Scientist: The target is 8-oxo-dGTP diphosphatase from Bifidobacterium, with this sequence: MRTNRTKTTSVAGGAILENGLILCAQRGPGRTLEGCWEFPGGKIKLGESPSEALRREIFEELDCTVQVLEPVCTTMYTYPFGRIALCIQLCRLIQGRPQRSEHRALRWLAPKNLPSLNWAPADRPAEAILTAMDQCFANHHHDHQ

The starting design is a 79-residue minibinder: MITFDLVAVMRSMAAALGDPKLARELEELRKDPEFRRESEKLDKETEERLKKRPRSLREILSEAFEEFEELVERFKRRQ

The predicted pose of the binder on its target:
């Protein structure tokens, strides 16, 4: 009889905005889901808020500082290798520019182009929200011409 | 399971993308208890649709943002 003590890992990820573009990061070698795209971030440590974890991980991975804004969504997802609770938060750059180190690639994409990437499954709800919201803003902006 | 807050996401994106009129409108509407109740109802309905239906995620979310825009316009007209 298998034990039923699967632990859920809390993870924070950041949708970093600059000039209307969102930073997308490709998972690198030695990680699960290598080659899939994600919003950069990492595990939330004991005693950290999601915002604190996100600022720390972004600095460690990308050598820049962000202001954490509002949450986009929280997604519970079960992978074969474990269950996660992923909190994606909007961010704005406040110091530095993202530098690639641990990721295979970095890309800045307009929201309408986010669907072109092969997203990790847990990241897809946030990607879809940002895309749908962008369509909403396009309609609103167009009405003022 | 997906959870989110339409008004918070929209206000933050408006602020981030430099649409100060929309950001102000949403901030003022947040103060209205009736608007908050209606917005929270829409959030919950959308979350239930996402949980109960294997429909396209994008279709459900697109509908939610359209309903949210209608909600915003309805409350703006009352002023």
């Amino acid at each position: 009889m298998r034990t039923n003590r699967t632990k859920t890992t809390s993870v924070a990820g950041g949708a970093i905005l600059e000039n209307g573009l969102i930073l997308c990061a490709q998972r690198g070698p030695g990680r699960t889901l290598e080659g899939c795209w994600e919003f950069p971030g990492g595990k939330i440590k004991l005693g950290e808020s999601p915002s604190e974890a996100l600022r720390r991980e972004i600095f460690e991975e990308l050598d820049c500082t962000v202001q954490v804004l509002e949450p986009v969504c929280t997604t519970m997802y079960t992978y074969p290798f474990g269950r996660i609770a992923l909190c994606i938060q909007l961010c704005r750059l406040i110091q530095g520019r993202p530098q690639r180190s641990e990721h295979r690639a970095l890309r800045w994409l307009a929201p309408k182009n986010l669907p072109s990437l092969n997203w990790a499954p847990a990241d897809r709800p946030a990607e879809a929200i940002l895309t749908a919201m962008d369509q909403c803003f396009a309609n609103h902006h167009h009405d003022h011409q | 399971m997906i959870t989110f807050d339409l008004v918070a996401v929209m206000r933050s994106m408006a602020a981030a993308l430099g649409d100060p009129k929309l950001a102000r409108e949403l901030e003022e509407l947040r103060k209205d208890p009736e608007f908050r109740r209606e917005s929270e109802k829409l959030d919950k309905e959308t979350e239930e649709r996402l949980k109960k239906r294997p429909r396209s995620l994008r279709e459900i979310l697109s509908e939610a943002f359209e309903e949210f825009e209608e909600l915003v316009e309805r409350f703006k007209r009352r002023q």

Where does it sit?

Colleague: Across a surface of strands and helices. The binder's first strand pairs with the target's backbone at T74 and M76, while its helices cover target residues including V72, A128, I129, M133 and F137. All the structures and outcomes here are computed predictions, with no experiment behind them.

Scientist: The first step is L61H. In binder helix 4, L61 rests against the target's A128 and I129. What happens?

Colleague: Predicted binding is reduced, and the binder has no reliable placement. A polar ring probably suits those nonpolar neighbours less well than leucine.

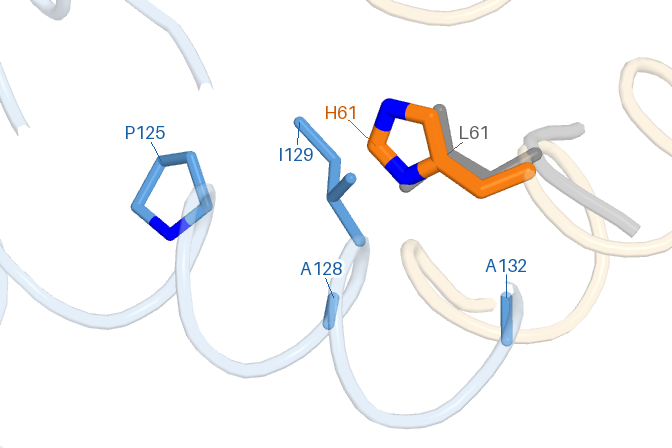
L61H, with the old side chain gray, the new one orange, and target residues P125, A128, I129 and A132 blue. Throughout, dashed lines are the polar contacts of just the one model drawn; the text counts only contacts that most of the models share.

Scientist: What about F65D? One turn along, F65 touches the target's I129, A132, M133 and C136.

Colleague: It reduces predicted binding, again leaving the pose uncertain. Aspartate would remove a broad hydrophobic surface and bury a charge, which is likely costly.

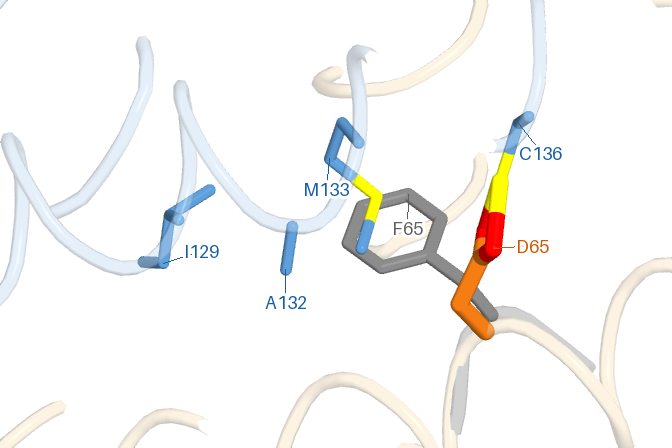
F65D beside target residues I129, A132, M133 and C136.

Scientist: Next is M10R+R30E. M10 in binder helix 1 meets the target's M133 and F137, and R30 in helix 2 forms a salt bridge with target E70.

Colleague: Predicted binding is unchanged, so neither is kept. R10 touches the same residues, perhaps through its long aliphatic stem. The salt bridge goes, as do contacts from binder A14 and L17 to target F137, so these seem dispensable in this combination.

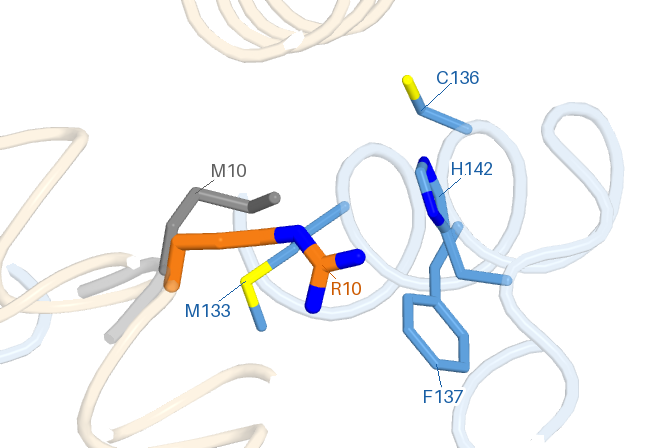
M10R near target residues M133, C136 and F137.

Scientist: And V9A+M13I? In binder helix 1, V9 touches the target's V72 and M133, while M13 reaches the target's L17, M133 and F137.

Colleague: The pair reduces predicted binding and gives no dependable pose. Shorter side chains may leave hydrophobic space unfilled, though neither substitution can be blamed alone.

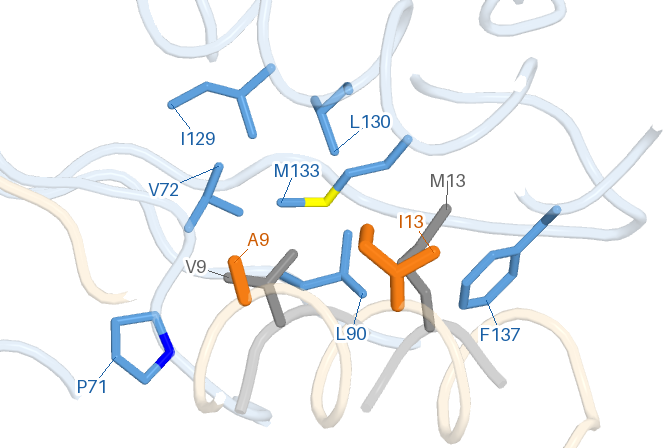
V9A+M13I among target residues including V72, L90, M133 and F137.

Scientist: S56T changes a binder loop residue that has no consistent contact with the target. How does it fare?

Colleague: Predicted binding is reduced, and the placement becomes uncertain. The contacts don't explain why. The starting design stays.

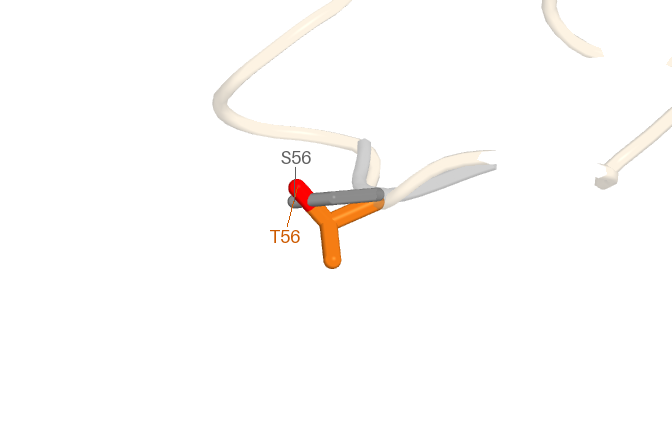
S56T, with no target residue near enough to draw.

Scientist: Then L57F, in binder helix 4, where leucine lies against the target's P125 and A128?

Colleague: Predicted binding is improved, and L57F joins the best design so far. F57 keeps only the A128 contact, while binder E69 gains one with target H140. The larger ring may seat the helix more favorably.

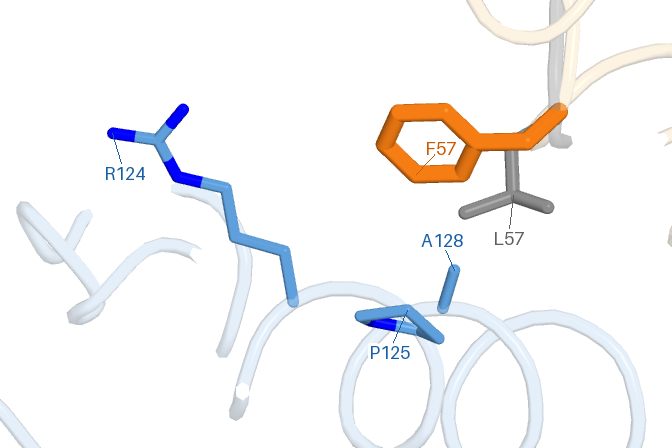
L57F beside target residues R124, P125 and A128.

Scientist: On that background, what does L22E do? L22, in binder helix 2, touches target F137.

Colleague: It leaves predicted binding unchanged and isn't adopted. Glutamate only grazes F137, suggesting that the leucine contact contributes little.

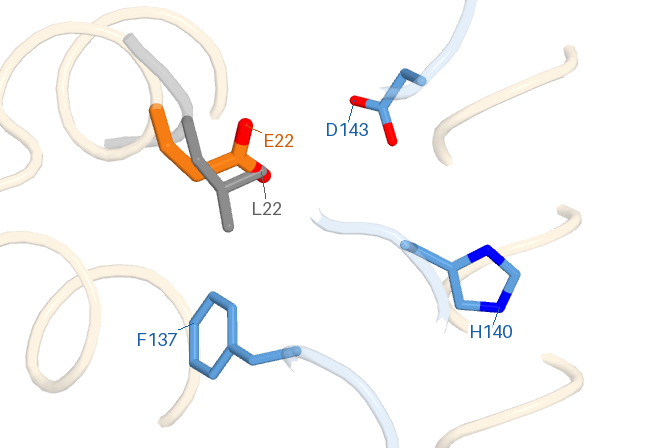
L22E near target residues F137, H140 and D143.

Scientist: Now T3H+R58N. Binder T3 pairs its backbone with target T74. Binder R58 forms a salt bridge with target E127 and touches A128.

Colleague: Here predicted binding is reduced. H3 preserves the backbone hydrogen bond, but N58 loses the salt bridge and hardly reaches A128. That makes the short, neutral asparagine the likelier cause, though it isn't isolated.

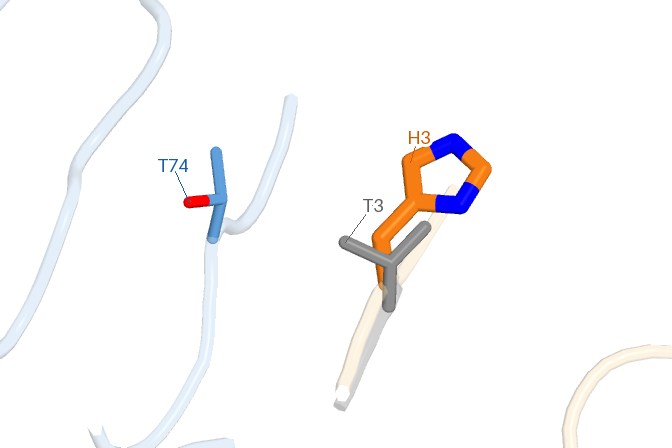
T3H beside target residue T74.

Scientist: What of V9I, at the binder valine that sits against the target's V72 and M133?

Colleague: Predicted binding is reduced. Isoleucine has the same partners, so the contacts offer no clear explanation. Possibly the space fits valine too closely to welcome another carbon.

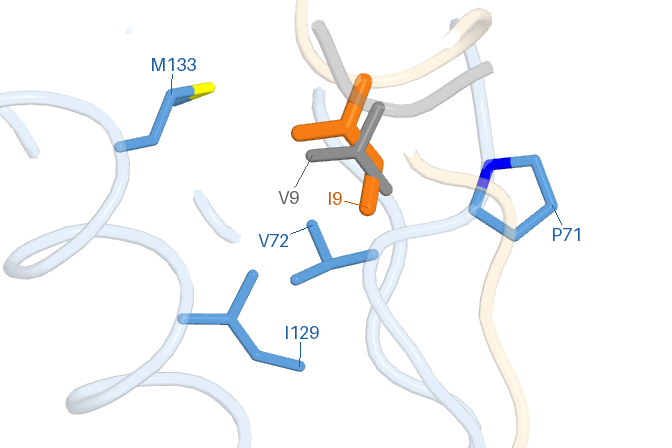
V9I among target residues P71, V72, I129 and M133.

Scientist: E69L replaces a glutamate in binder helix 4 that touches the target's C136 and H140. The result?

Colleague: Predicted binding is unchanged, and glutamate stays. Leucine keeps both contacts, so the charge appears unimportant here.

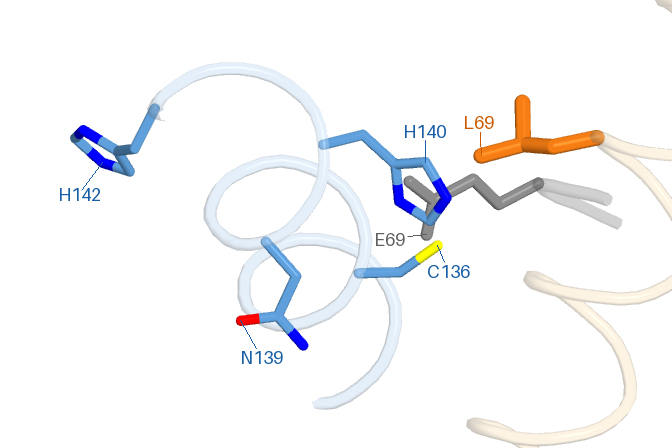
E69L near target residues C136, N139 and H140.

Scientist: Next, I2L+V9W. I2 on the binder's strand touches target P125, and V9 still meets target V72 and M133.

Colleague: Predicted binding is greatly reduced. Both keep their partners, with L2 adding target C73, and W9 adding target I129 and a hydrogen bond to V72's backbone. But binder T3 loses its backbone bond to target T74, and binder F4 leaves C73. The bulky tryptophan may pry the strands apart, although L2 could contribute.

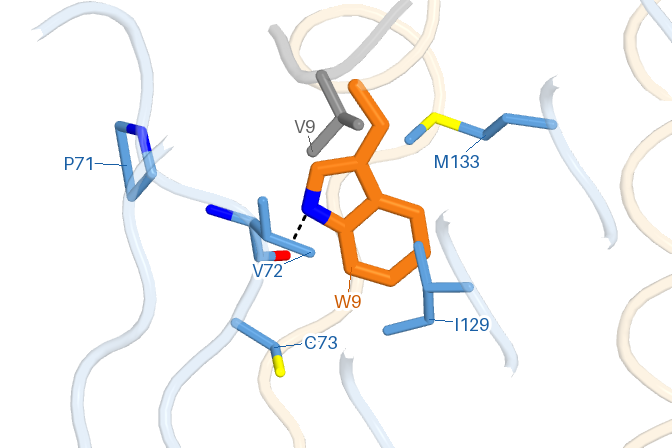
V9W among target residues including V72, C73, I129 and M133.

Scientist: How about S12G? This serine in binder helix 1 rests on target E70 and hydrogen-bonds to its backbone.

Colleague: That improves predicted binding, so it is carried forward with L57F. Glycine gives up the hydrogen bond and only brushes the target's L69, E70 and L90. Having no side chain may let the helix settle more comfortably against the sheet.

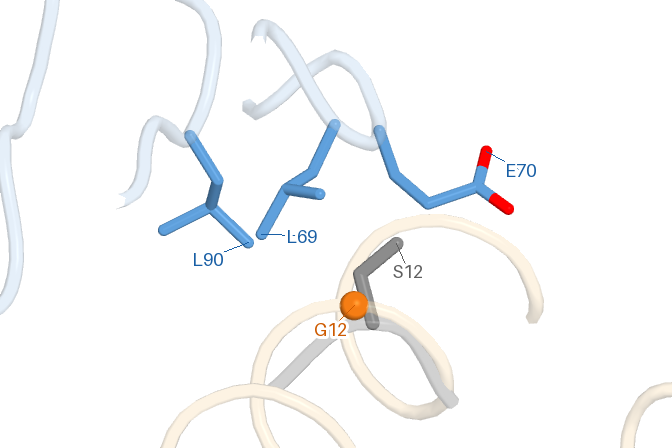
S12G beside target residues L69, E70 and L90.

Scientist: Then M13Y+L22E. Binder M13 now touches the target's L17, L90, M133 and F137, and binder L22 touches F137.

Colleague: Predicted binding is greatly improved, and both enter the best design so far. Y13 retains those partners and adds target D134, with a hydrogen bond. E22 touches F137, and binder L17 gains contact with target L17. Since L22E alone made no difference earlier, tyrosine probably drives the gain, its ring covering nonpolar surface while its hydroxyl reaches the aspartate.

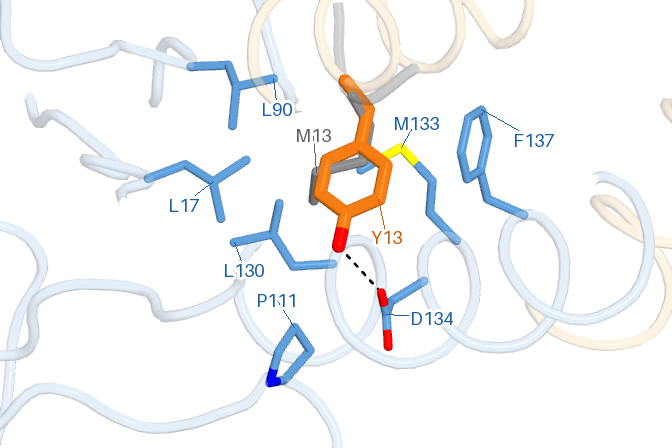
M13Y among target residues including L17, L90, M133, D134 and F137.

Scientist: What follows from R11I+Y13M? Binder R11 lies against target E70 in a salt bridge, and Y13 has the contacts you just described.

Colleague: A large reduction in predicted binding. I11 still touches E70 but cannot pair with its charge. M13 lacks the contacts with target L90 and D134, and the two L17 residues separate. Both polar interactions disappear together, so either loss may matter.

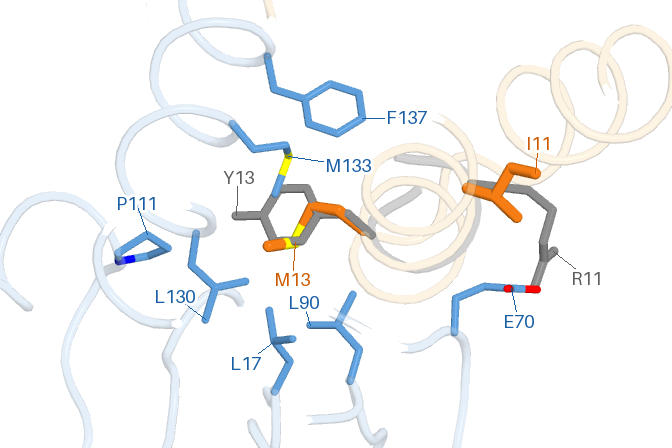
R11I+Y13M near target residues including L17, E70, L90 and F137.

Scientist: And L17P? The binder's L17, in helix 1, leans on the target's L17 and F137.

Colleague: Predicted binding is sharply reduced. Proline makes no lasting target contact, the binder shifts, and its M10 and R11 lose their packing against target F137 and E70, respectively. Proline lacks a backbone NH, so it likely disturbs the helix as well as removing leucine's contacts.

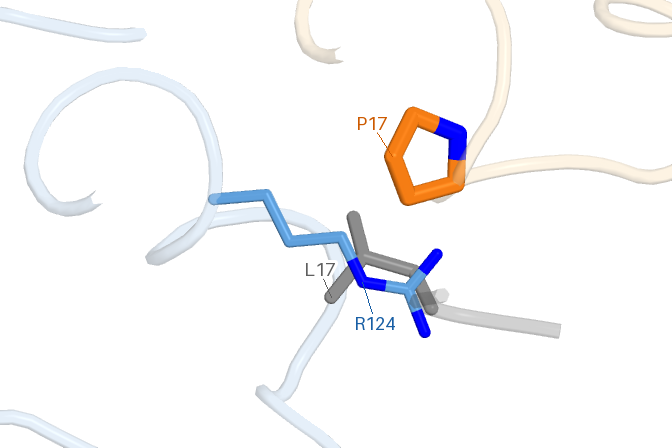
L17P, with the old binder overlaid on the new pose and target residue R124 drawn.

Scientist: Now G12L, where the binder's glycine just skims the target's L69, E70 and L90.

Colleague: This greatly reduces predicted binding. Leucine does contact L69 and E70, but binder R11 loses its packing against E70, binder A15 its backbone hydrogen bond to target R92, and binder L17 its contact with target L17. The side chain seems to wedge the helix away, consistent with glycine also outperforming serine.

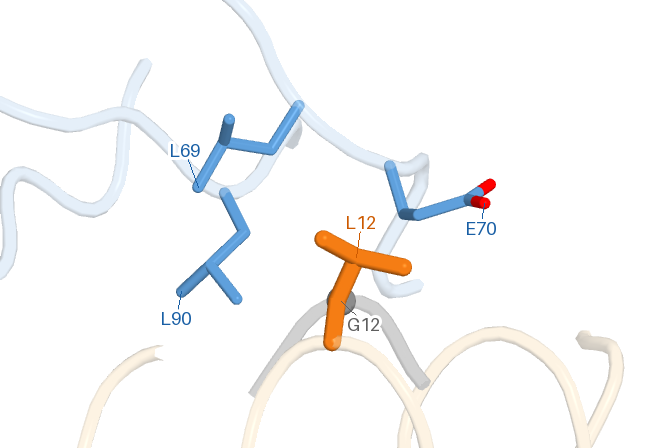
G12L beside target residues L69, E70 and L90.

Scientist: What about A14V+F65Y? Binder A14 touches target F137, and binder F65 covers the target's I129, A132, M133 and C136.

Colleague: Predicted binding is unchanged, and the pair is left behind. V14 keeps F137, and Y65 keeps all but I129. Binder V9 picks up I129 and binder E69 hydrogen-bonds to target H141, while binder L17 leaves F137. The gains and losses may cancel.

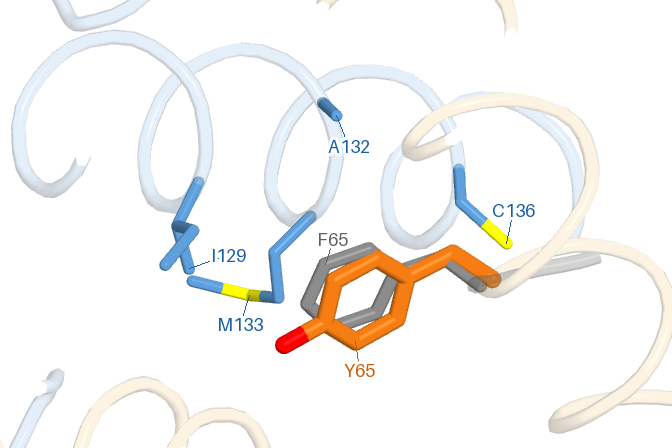
F65Y against target residues I129, A132, M133 and C136.

Scientist: How does E69S do, given that binder glutamate's contacts with the target's C136 and H140?

Colleague: It leaves predicted binding unchanged and isn't kept. Serine touches only H140, and binder R58 loses contact with target P115. Together with E69L, this suggests a tolerant position.

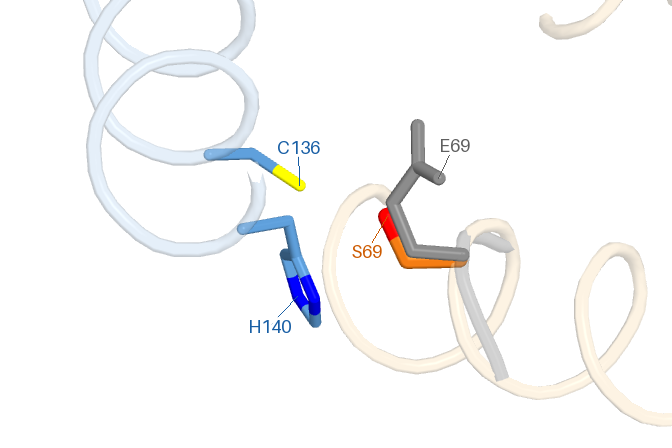
E69S near target residues C136 and H140.

Scientist: And A16M+F65L? A16 in binder helix 1 touches target L17, and F65 still covers the target's I129, A132, M133 and C136.

Colleague: Predicted binding is reduced. M16 adds the target's L69, L90 and R92, but L65 loses I129, binder Y13 loses target L17, and binder R58 loses target P115. The A14V+F65Y design also lost I129 at position 65 without a net cost, so crowding by methionine or the missing aromatic ring seems likelier. This step cannot separate the two.

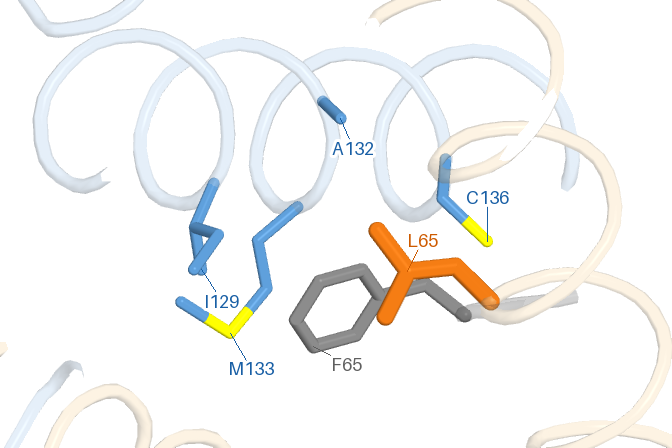
F65L beside target residues I129, A132, M133 and C136.

Scientist: Which design is best overall?

Colleague: The one carrying S12G+M13Y+L22E+L57F, with a confidently modelled interface and predicted binding greatly improved over the start: MITFDLVAVMRGYAAALGDPKEARELEELRKDPEFRRESEKLDKETEERLKKRPRSFREILSEAFEEFEELVERFKRRQ

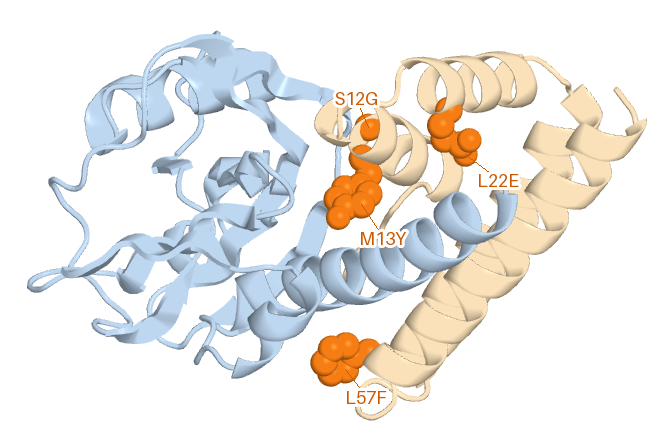
The whole final complex, with the target pale blue, the binder pale orange, and side chains that differ from the start as orange spheres.

Scientist: So what does this target want from a binder?

Colleague: The predictions favor a paired strand beside closely fitted, largely hydrophobic helix faces. Binder M1 and T3 supply the backbone pairing. In helix 1, the preferences are valine at 9, glycine at 12, leucine at 17, and tyrosine at 13, where it reaches target D134. In helix 4, they are phenylalanine at 57, leucine at 61 and probably an aromatic ring at 65, over the target's nonpolar patch from A128 to C136. Binder R11 and R58, paired with target E70 and E127, look worth keeping, though neither is changed alone. Binder positions 22 and 69 appear more forgiving.

The predictions disfavor polar or charged replacements like H61 and D65 on the binder's hydrophobic face, extra bulk at 9 or 12, and proline at 17. They also caution against judging a side chain by its own contacts, since it can gain some while its neighbours lose theirs.